# Reading a Binder Interface, One Edit at a Time

The target is a hemerythrin HHE cation-binding domain-containing protein from the Bacteroidota/Chlorobiota group. Hemerythrin-like domains are helical bundles, best known for holding metal ions. The binder is a minibinder of 83 residues.

Target sequence: MISNRPLKRAIELQPLSHDHHHGLQLCWKIRTGFSRKIELERIKKYADWFFVTHLEPHFELEENYIFTVLDSSNELIKQALTDHRRLKRLFTQTSDLEKALGRIEEELEKHIRFEERVLFPEIQSEATELQLSKISEIHTHEVFVENVEDVFWS

Starting binder sequence: MYFEVFKEVFLKYFRKNLKDEEDLMNFMPKHGFKVIKELSEKTGVSEKEIFLFVEKHDIYNLGLAFLRGGEEAFEKALREIFQ

Co-folded model of the target and the binder:
């Protein structure tokens, strides 16, 4: 029986899937903060740190080196870029924090799943060896360093 | 340190729940509470300290080692964390 599961991630894209793992952890941390009735400002402070330190650079790398593998008219690329703009707005919102954080938690998870299940399989099937080599050079040794200032989810 | 306890608990959850890289990305959100609680119970170390240790050492690489090289690769990766 042929599996419907995604193909193994190309080694050159594996660091991006590693970034997505931490993004899904952010979503879980936000949900946990809500469940434990943590002050919204504490959750927001962590989300801001994560966005500035990890997620925004990840989006920039994708837009500059990953999304360019496919033609700019490709509907998957258009959706990914729309998702990035929407998420950036949500992360930079300074009012109605409960709603903003809730949308972040839901929409970031949905976006990551779209990239992992739909977009990245297409990108890695189309990428040339030169494009993959460039991707490897750009994302070679980034290490996620957790912010432990306020571990409200533990 | 608590190497054998970590090995026992992680292998239990990896064998049952970790079939592919999507499972790996979802591992901590889906199973993290149970893993941390069980590690805490078996070591006597607080759940907070266990969580901080797990976060510091980024278990994604442990799970990837398990998926790509099985239990031997996982154990090697775990031993490197505890050296």
């Amino acid at each position: 029986m042929i599996s419907n599961r995604p193909l193994k991630r190309a080694i050159e894209l594996q660091p991006l899937s590693h970034d997505h793992h931490h993004g899904l952890q952010l979503c879980w941390k936000i949900r946990t903060g809500f469940s434990r009735k943590i002050e919204l400002e504490r959750i927001k402070k962590y989300a801001d740190w994560f966005f500035v330190t990890h997620l925004e650079p990840h989006f920039e790398l994708e837009e500059n080196y990953i999304f360019t593998v496919l033609d700019s008219s490709n509907e998957l690329i258009k959706q990914a870029l729309t998702d990035h703009r929407r998420l950036k707005r949500l992360f930079t919102q300074t009012s109605d924090l409960e709603k903003a954080l809730g949308r972040i938690e839901e929409e970031l998870e949905k976006h990551i799943r779209f990239e992992e299940r739909v977009l990245f399989p297409e990108i890695q099937s189309e990428a040339t060896e030169l494009q993959l080599s460039k991707i490897s050079e750009i994302h070679t040794h980034e290490v996620f360093v957790e912010n432990v200032e306020d571990v409200f989810w533990s | 340190m608590y190497f054998e306890v970590f090995k026992e608990v992680f292998l239990k959850y990896f064998r049952k729940n970790l079939k592919d890289e999507e499972d790996l990305m979802n591992f901590m959100p889906k199973h993290g509470f149970k893993v941390i609680k069980e590690l805490s119970e078996k070591t006597g170390v607080s759940e907070k300290e266990i969580f901080l240790f797990v976060e510091k050492h980024d278990i994604y690489n442990l799970g990837l080692a398990f998926l790509r090289g099985g239990e031997e690769a996982f154990e090697k990766a775990l031993r490197e964390i505890f050296q």

The site combines several surfaces. Target helices present histidines (H18, H21, H22), a tryptophan (W28) and two arginines (R113, R117). Loops add the stretch from I2 to R9 and a tail running from V143 to S154. The starting binder meets them mainly with helices 2, 3 and 4.

All structures and binding effects described here are computed by a prediction model; none has been measured at the bench. Each variant is compared with the baseline, the best design so far, and replaces it only if predicted to bind better.

## Helices 2 and 3: charges and an aromatic contact

The first variant is E22Y + F51Y + E55K. In the baseline, E22 forms salt bridges with the target's R113 and R117, and F51 packs against its W28, V151, W153 and S154. E55 pairs with K29 but sits near the like-charged E146. Were the binder to take on E22Y + F51Y + E55K, the predicted result would be a large loss of binding. The model finds no reliable placement, so there are no new contacts to read. Losing the acid opposite two arginines may contribute, but three edits arrive together. The baseline stays.

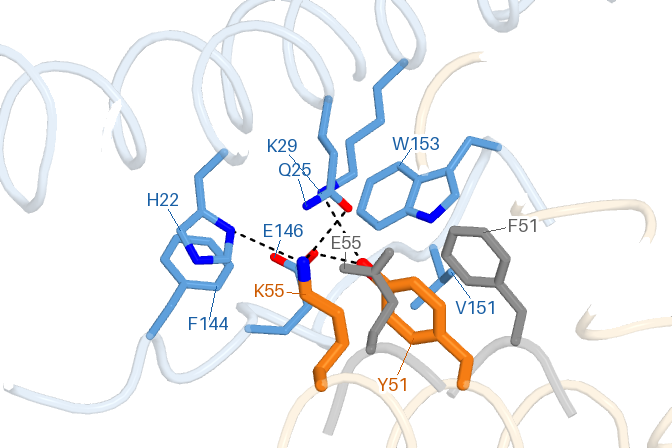
Close-up of F51Y and E55K, with the old side chains gray, the new ones orange and target residues including K29, E146 and W153 blue. These views use one predicted model apiece and draw its polar contacts as dashes; some don't hold up in repeat predictions, and the text doesn't count them.

The next variant is N26D + F51W. N26 hydrogen-bonds to the target's R113, and F51 has the aromatic contacts just described. Following N26D + F51W, the complex with the target is predicted to be far more stable. D26 now forms a salt bridge with R113, while W51 lies against W28 and S154; P29 loses its contact with the target's L24. A negative charge facing an arginine probably helps, though the two edits cannot be separated. Both enter the baseline.

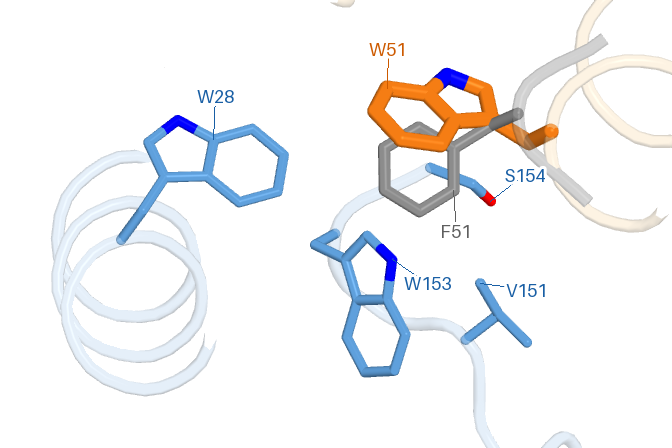
Close-up of F51W near the target's W28, V151, W153 and S154.

Now take M25L + L39I + E55A. M25 rests against the target's H21 and E116, L39 has no steady target contact, and E55 pairs with K29 while lying against E146. The binder with M25L + L39I + E55A should bind the target more avidly than the baseline, by a plain predicted margin. L25 reaches H20 as well as H21 and E116, and A55 still touches E146. Elsewhere, L64 gains L7 and Y60 gains S17, while E22 loses R113 but keeps R117. Removing a like charge beside E146 may help, but no single edit can be credited. All three are carried forward.

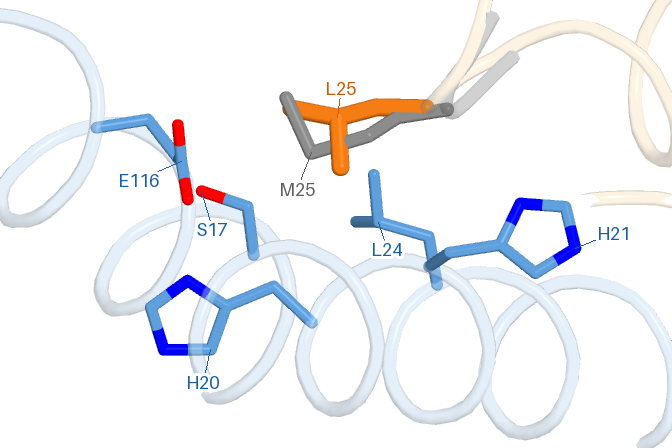
Close-up of M25L beside the target's S17, H20, H21, L24 and E116.

The following variant is E22D + L24M + L25A. E22 holds the target's R117 in a salt bridge, L24 makes a backbone hydrogen bond to H21, and L25 covers H20, H21 and E116. Were the binder to take on E22D + L24M + L25A, the predicted result would be a large loss of binding. D22 is only loosely near R117, M24 only loosely near H21, and A25 keeps just a backbone hydrogen bond to the target's Q25. The shorter acid and the smaller alanine plausibly reach less of the target. The baseline is unchanged.

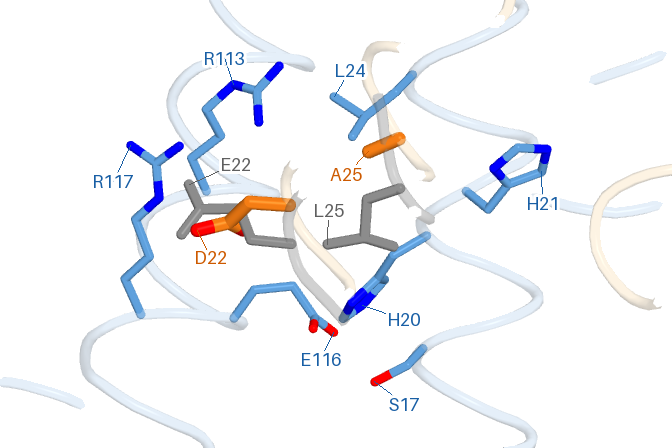
Close-up of L25A and E22D with target residues including H20, H21, R113 and R117.

## Helices 2 and 4: the histidine face

Consider P29Y + G69W. P29 packs against the target's W28; G69 has no steady contact. Following P29Y + G69W, the complex with the target is predicted to be far less stable. Yet Y29 keeps W28 and adds R31 and a hydrogen bond to E109, while W69 still touches nothing steadily. L64 does lose L7, but the contacts alone do not explain so large a drop. Neither edit is kept.

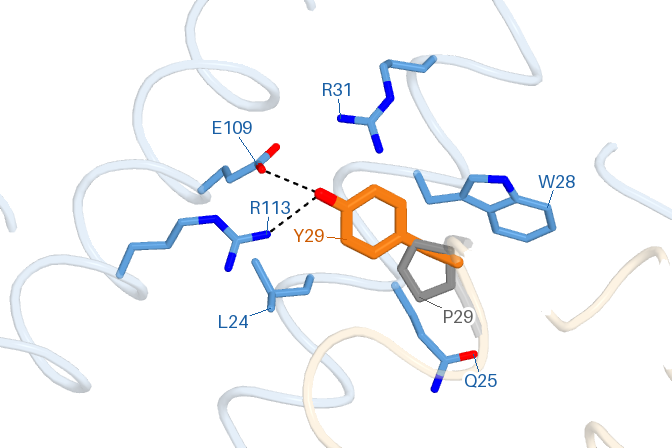
Close-up of P29Y with target residues including W28, R31 and E109.

Next comes L24Q + N61H. L24 offers a backbone hydrogen bond to the target's H21, and N61 sits loosely near H18. The binder with L24Q + N61H should bind the target far less avidly than the baseline, according to the model. Q24 retains the backbone bond, and H61 lies loosely near H18 and E142. Y60 loses S17 and L64 loses L7, but P29 gains Q25, so the contacts again leave the size of the drop unexplained. The baseline holds.

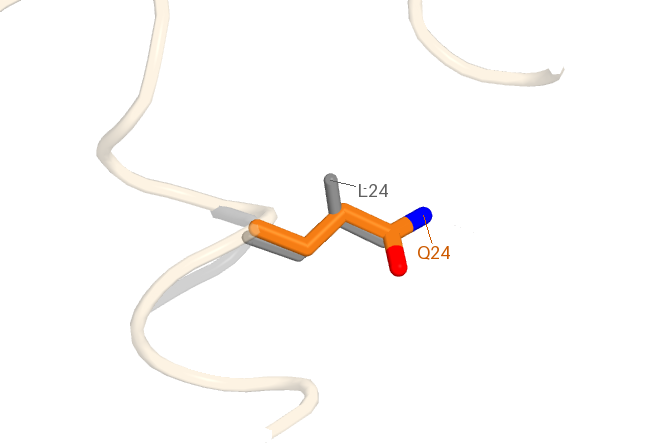
Close-up of L24Q, where no target residue is close enough to be drawn.

In E21I + M28T + Y60Q, three contact residues change. E21 packs against the target's L7 and K8 and hydrogen-bonds to the backbone of K8 and R9. M28 covers Q25, and Y60 hydrogen-bonds to Q14 while lying against S17, H18 and H21. Were the binder to take on E21I + M28T + Y60Q, the predicted result would be a large loss of binding. No dependable pose emerges. Glutamine is polar but lacks tyrosine's aromatic ring, which may matter beside the histidines, though the other edits could share the blame. None is adopted.

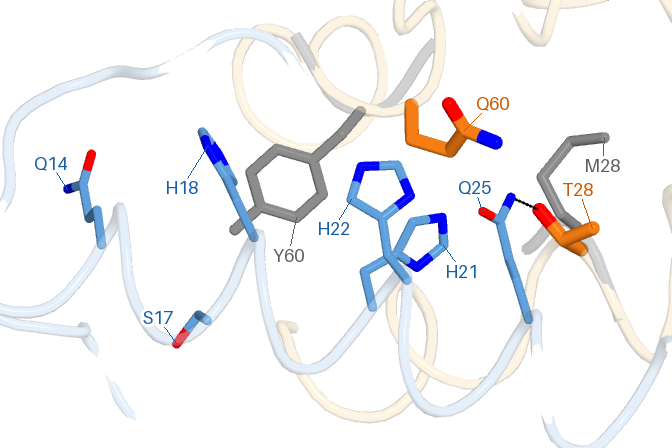
Close-up of Y60Q and M28T with target residues including Q14, H18, H21 and Q25.

The next variant is L25D + L64I. L25 packs against the target's H20, H21 and E116; L64 packs against L7 and Q14. Following L25D + L64I, the complex with the target is predicted to be more stable, by a plain margin. D25 hydrogen-bonds to H21, touches L24, and makes a backbone hydrogen bond to Q25. I64 keeps L7 but not Q14, M28 shifts from Q25 to W28, and K56 gains V148. An acidic side chain plausibly suits the histidine better than a greasy one, although L64I comes with it. Both edits join the baseline.

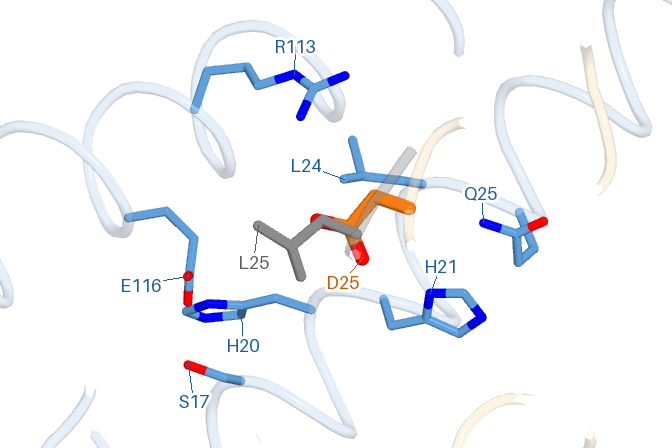
Close-up of L25D with target residues including H20, H21, L24 and Q25.

## The loop before helix 4, and its neighbors

With D58S + G69N, the focus moves to a loop. D58 hydrogen-bonds to the target's H18 and H22 and to the backbone of F144, which it also packs against; G69 is loosely near N4. The binder with D58S + G69N should bind the target far less avidly than the baseline, the model predicts. It gives no trustworthy pose. Serine is smaller and uncharged, so it may not replace the aspartate's contacts, but G69N is not tested apart. The baseline remains.

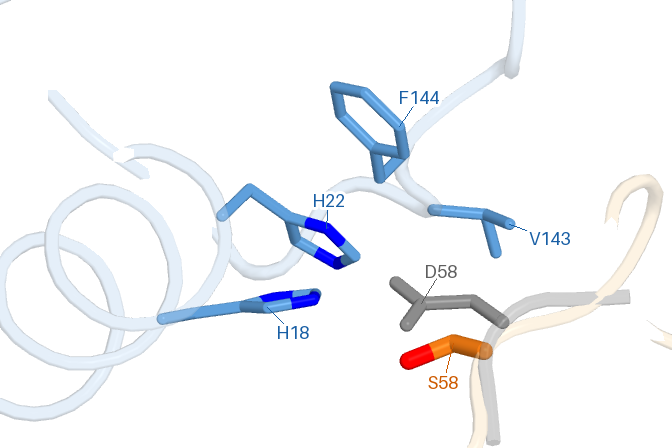
Close-up of D58S laid onto the earlier design's pose, with the target's H18, H22, V143 and F144.

The next pair is P29L + D58L. P29 packs against the target's W28, and D58 has the same H18, H22 and F144 contacts. Were the binder to take on P29L + D58L, the predicted result would be a large loss of binding. Once more the pose is unreliable. Leucine's nonpolar side chain cannot replace D58's hydrogen bonds, a likely but not isolated cause. Neither edit is retained.

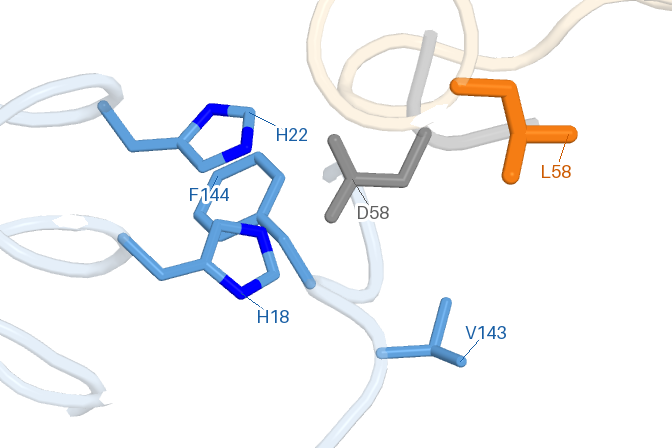
Close-up of D58L laid onto the earlier design's pose, with the target's H18, H22, V143 and F144.

In D20Q + E21M, D20 starts loosely near the target's R5, while E21 packs against L7 and hydrogen-bonds to the backbone of K8. Following D20Q + E21M, the complex with the target is predicted to be about equally stable. Q20 has no steady contact; M21 covers L7 and R9. E22 regains R113, but Y60 loses its hydrogen bond to Q14. Methionine's nonpolar packing may offset the lost polar contact. Without a gain, the baseline stays.

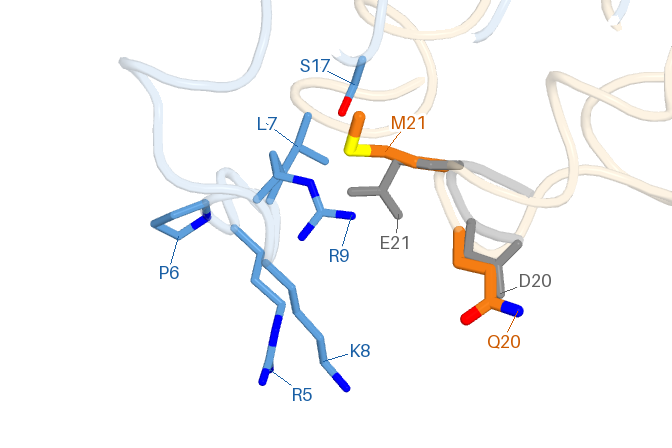
Close-up of E21M and D20Q with target residues including R5, L7, K8 and R9.

Then comes K19W + D58V. K19 makes a backbone hydrogen bond to the target's R5, and D58 again serves H18, H22 and F144. The binder with K19W + D58V should bind the target far less avidly than the baseline, by prediction. The model cannot place it with confidence. Valine, being nonpolar, cannot supply D58's side-chain hydrogen bonds, though K19W may also contribute. The baseline is kept.

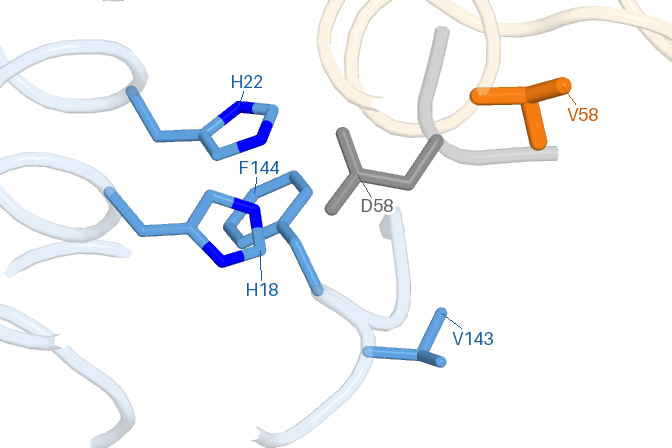
Close-up of D58V laid onto the earlier design's pose, with the target's H18, H22, V143 and F144.

The variant D25P + W51F returns to helices 2 and 3. D25 hydrogen-bonds to the target's H21, touches L24 and bonds through its backbone to Q25; W51 packs against W28, W153 and S154. Were the binder to take on D25P + W51F, the predicted result would be a large loss of binding. The pose is not reliable enough to interpret. Proline lacks aspartate's charge, and phenylalanine is smaller than tryptophan; either change may hurt. Both are dropped.

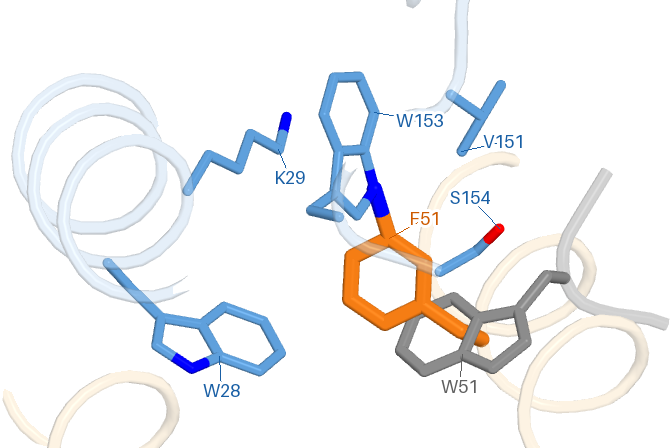
Close-up of W51F with target residues including W28, V151, W153 and S154.

Next is D25A + D58E + E71D. D25 and D58 have the contacts already described, while E71 has no steady one. Following D25A + D58E + E71D, the complex with the target is predicted to be far less stable. A25 is only loosely near H21 and L24. E58 keeps its hydrogen bonds to H18 and H22 but loses F144, and D71 remains without contact. K56 also loses V148, and Y60 loses its bond to Q14. Alanine's small, nonpolar side chain probably cannot replace D25, but the edits are combined. The baseline stands.

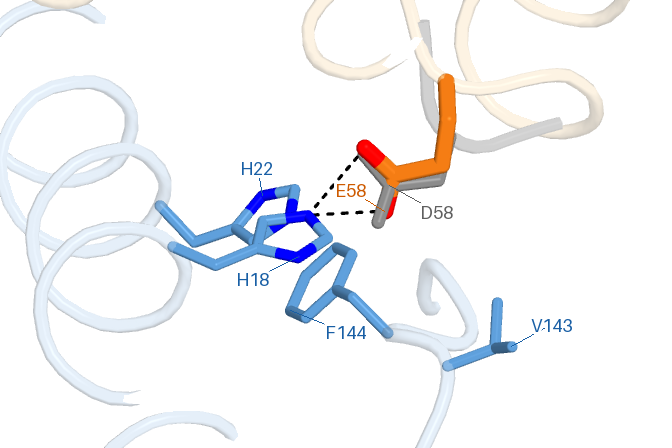
Close-up of D58E with the target's H18, H22, V143 and F144.

## The first loop, helix 4 and the start of helix 2

In L18Y + E71R, neither original residue has a steady target contact. The binder with L18Y + E71R should bind the target less avidly than the baseline, by a plain predicted margin. Y18 gains a backbone hydrogen bond to R5, R71 gains nothing, and D58 adds V143. Y60 loses its hydrogen bond to Q14, but the same loss accompanied an even result in D20Q + E21M. The contacts therefore do not explain the decline. The baseline is unchanged.

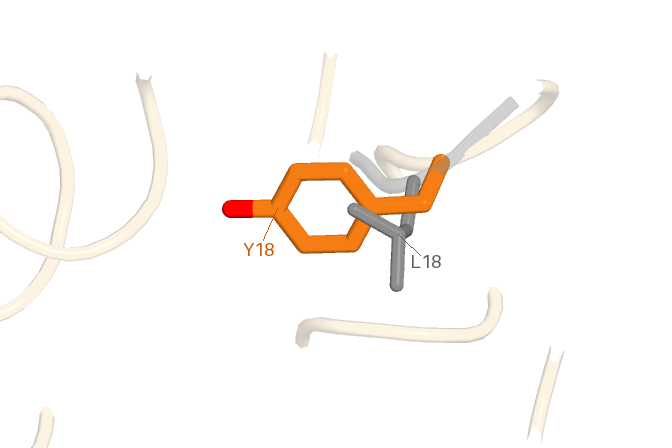
Close-up of L18Y, where no target residue is close enough to be drawn.

Now take K19R + A55I + Y60E. K19 bonds through its backbone to the target's R5, A55 is loosely near E146 and V148, and Y60 hydrogen-bonds to Q14 and packs against H18 and H21. Were the binder to take on K19R + A55I + Y60E, the predicted result would be a large loss of binding. There is no dependable pose. As with Y60Q, the aromatic ring disappears, a plausible cause that the accompanying edits leave unproven. None is carried forward.

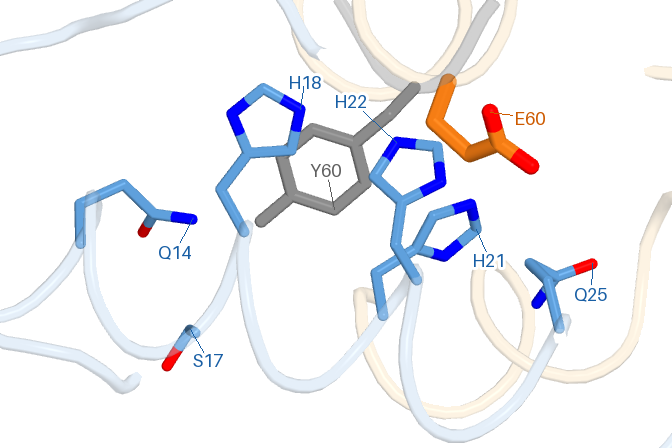
Close-up of Y60E laid onto the earlier design's pose, with target residues including Q14, H18 and H21.

In L67D + G70L, L67 sits loosely near the target's R5 and L7, and G70 loosely near I2 and N4. Following L67D + G70L, the complex with the target is predicted to be far less stable. The placement is too uncertain to read. A charge in place of a nonpolar side chain near L7 may be unfavorable, but such slight contacts do not account for the size of the loss. The baseline holds.

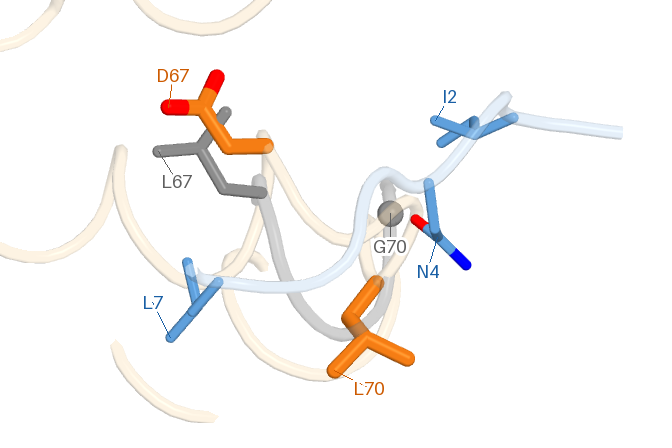
Close-up of L67D and G70L laid onto the earlier design's pose, with the target's I2, N4 and L7.

The variant E21D + E22A alters neighboring acids. E21 packs against the target's L7 and hydrogen-bonds to the backbone of K8; E22 forms a salt bridge with R117. The binder with E21D + E22A should bind the target less avidly than the baseline, by a plain predicted margin. D21 keeps L7 but loses the hydrogen bond, A22 is only loosely near K8, and I64 loses L7. Alanine has no charge to offer R117, a likely part of the cost. The baseline remains.

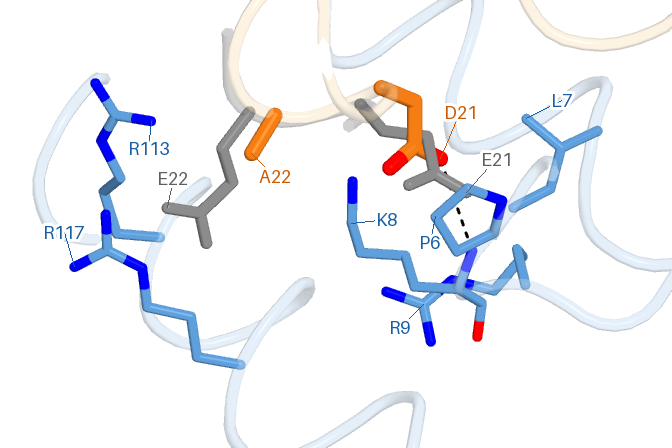
Close-up of E21D and E22A with target residues including L7, K8, R113 and R117.

## The best design and what this target wants

The best design is therefore the one reached with L25D + L64I. Relative to the start it carries M25D, N26D, L39I, F51W, E55A and L64I, and it is predicted to bind far better.

Final binder sequence: MYFEVFKEVFLKYFRKNLKDEEDLDDFMPKHGFKVIKEISEKTGVSEKEIWLFVAKHDIYNLGIAFLRGGEEAFEKALREIFQ

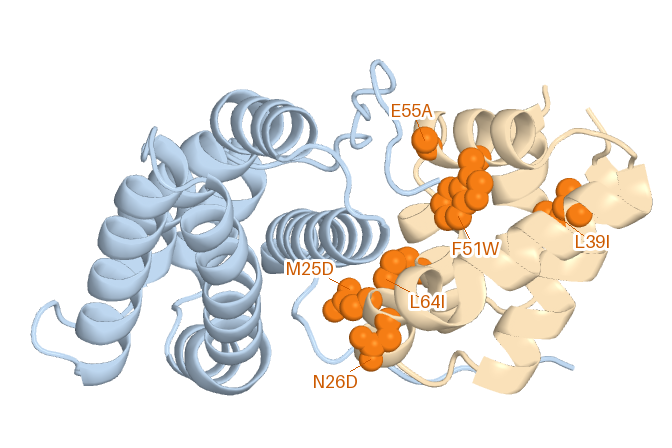
The whole final complex, with the target pale blue, the binder pale orange and the side chains that differ from the start shown as orange spheres.

The predictions favor acids on helix 2 facing the target's basic patch: glutamate at 22 for R117 and aspartate at 26 for R113. Every change tried at 22 accompanies a decline, even the shorter aspartate. At 25, aspartate beside H21 is favored over leucine, and alanine and proline both appear in losing combinations.

Position 58 also calls for aspartate, which reaches H18, H22 and F144. Serine, leucine, valine and glutamate all accompany large predicted losses, though never alone. Position 60 seems to need tyrosine's aromatic ring and polar group beside Q14, H18 and H21; glutamine and glutamate both fare badly in company. At 51, a broad aromatic, tryptophan, suits W28 and W153, while position 64 needs a nonpolar side chain against L7.

Position 21 is more tolerant: methionine appears in an even result. Proline at 29 is best left alone, as both replacements tried there accompany large losses. What to avoid, then, is removing the acids that face arginines and histidines, or trading the key aromatics for smaller or non-aromatic side chains. Because most edits came in groups, these remain preferences of the model, not proven rules.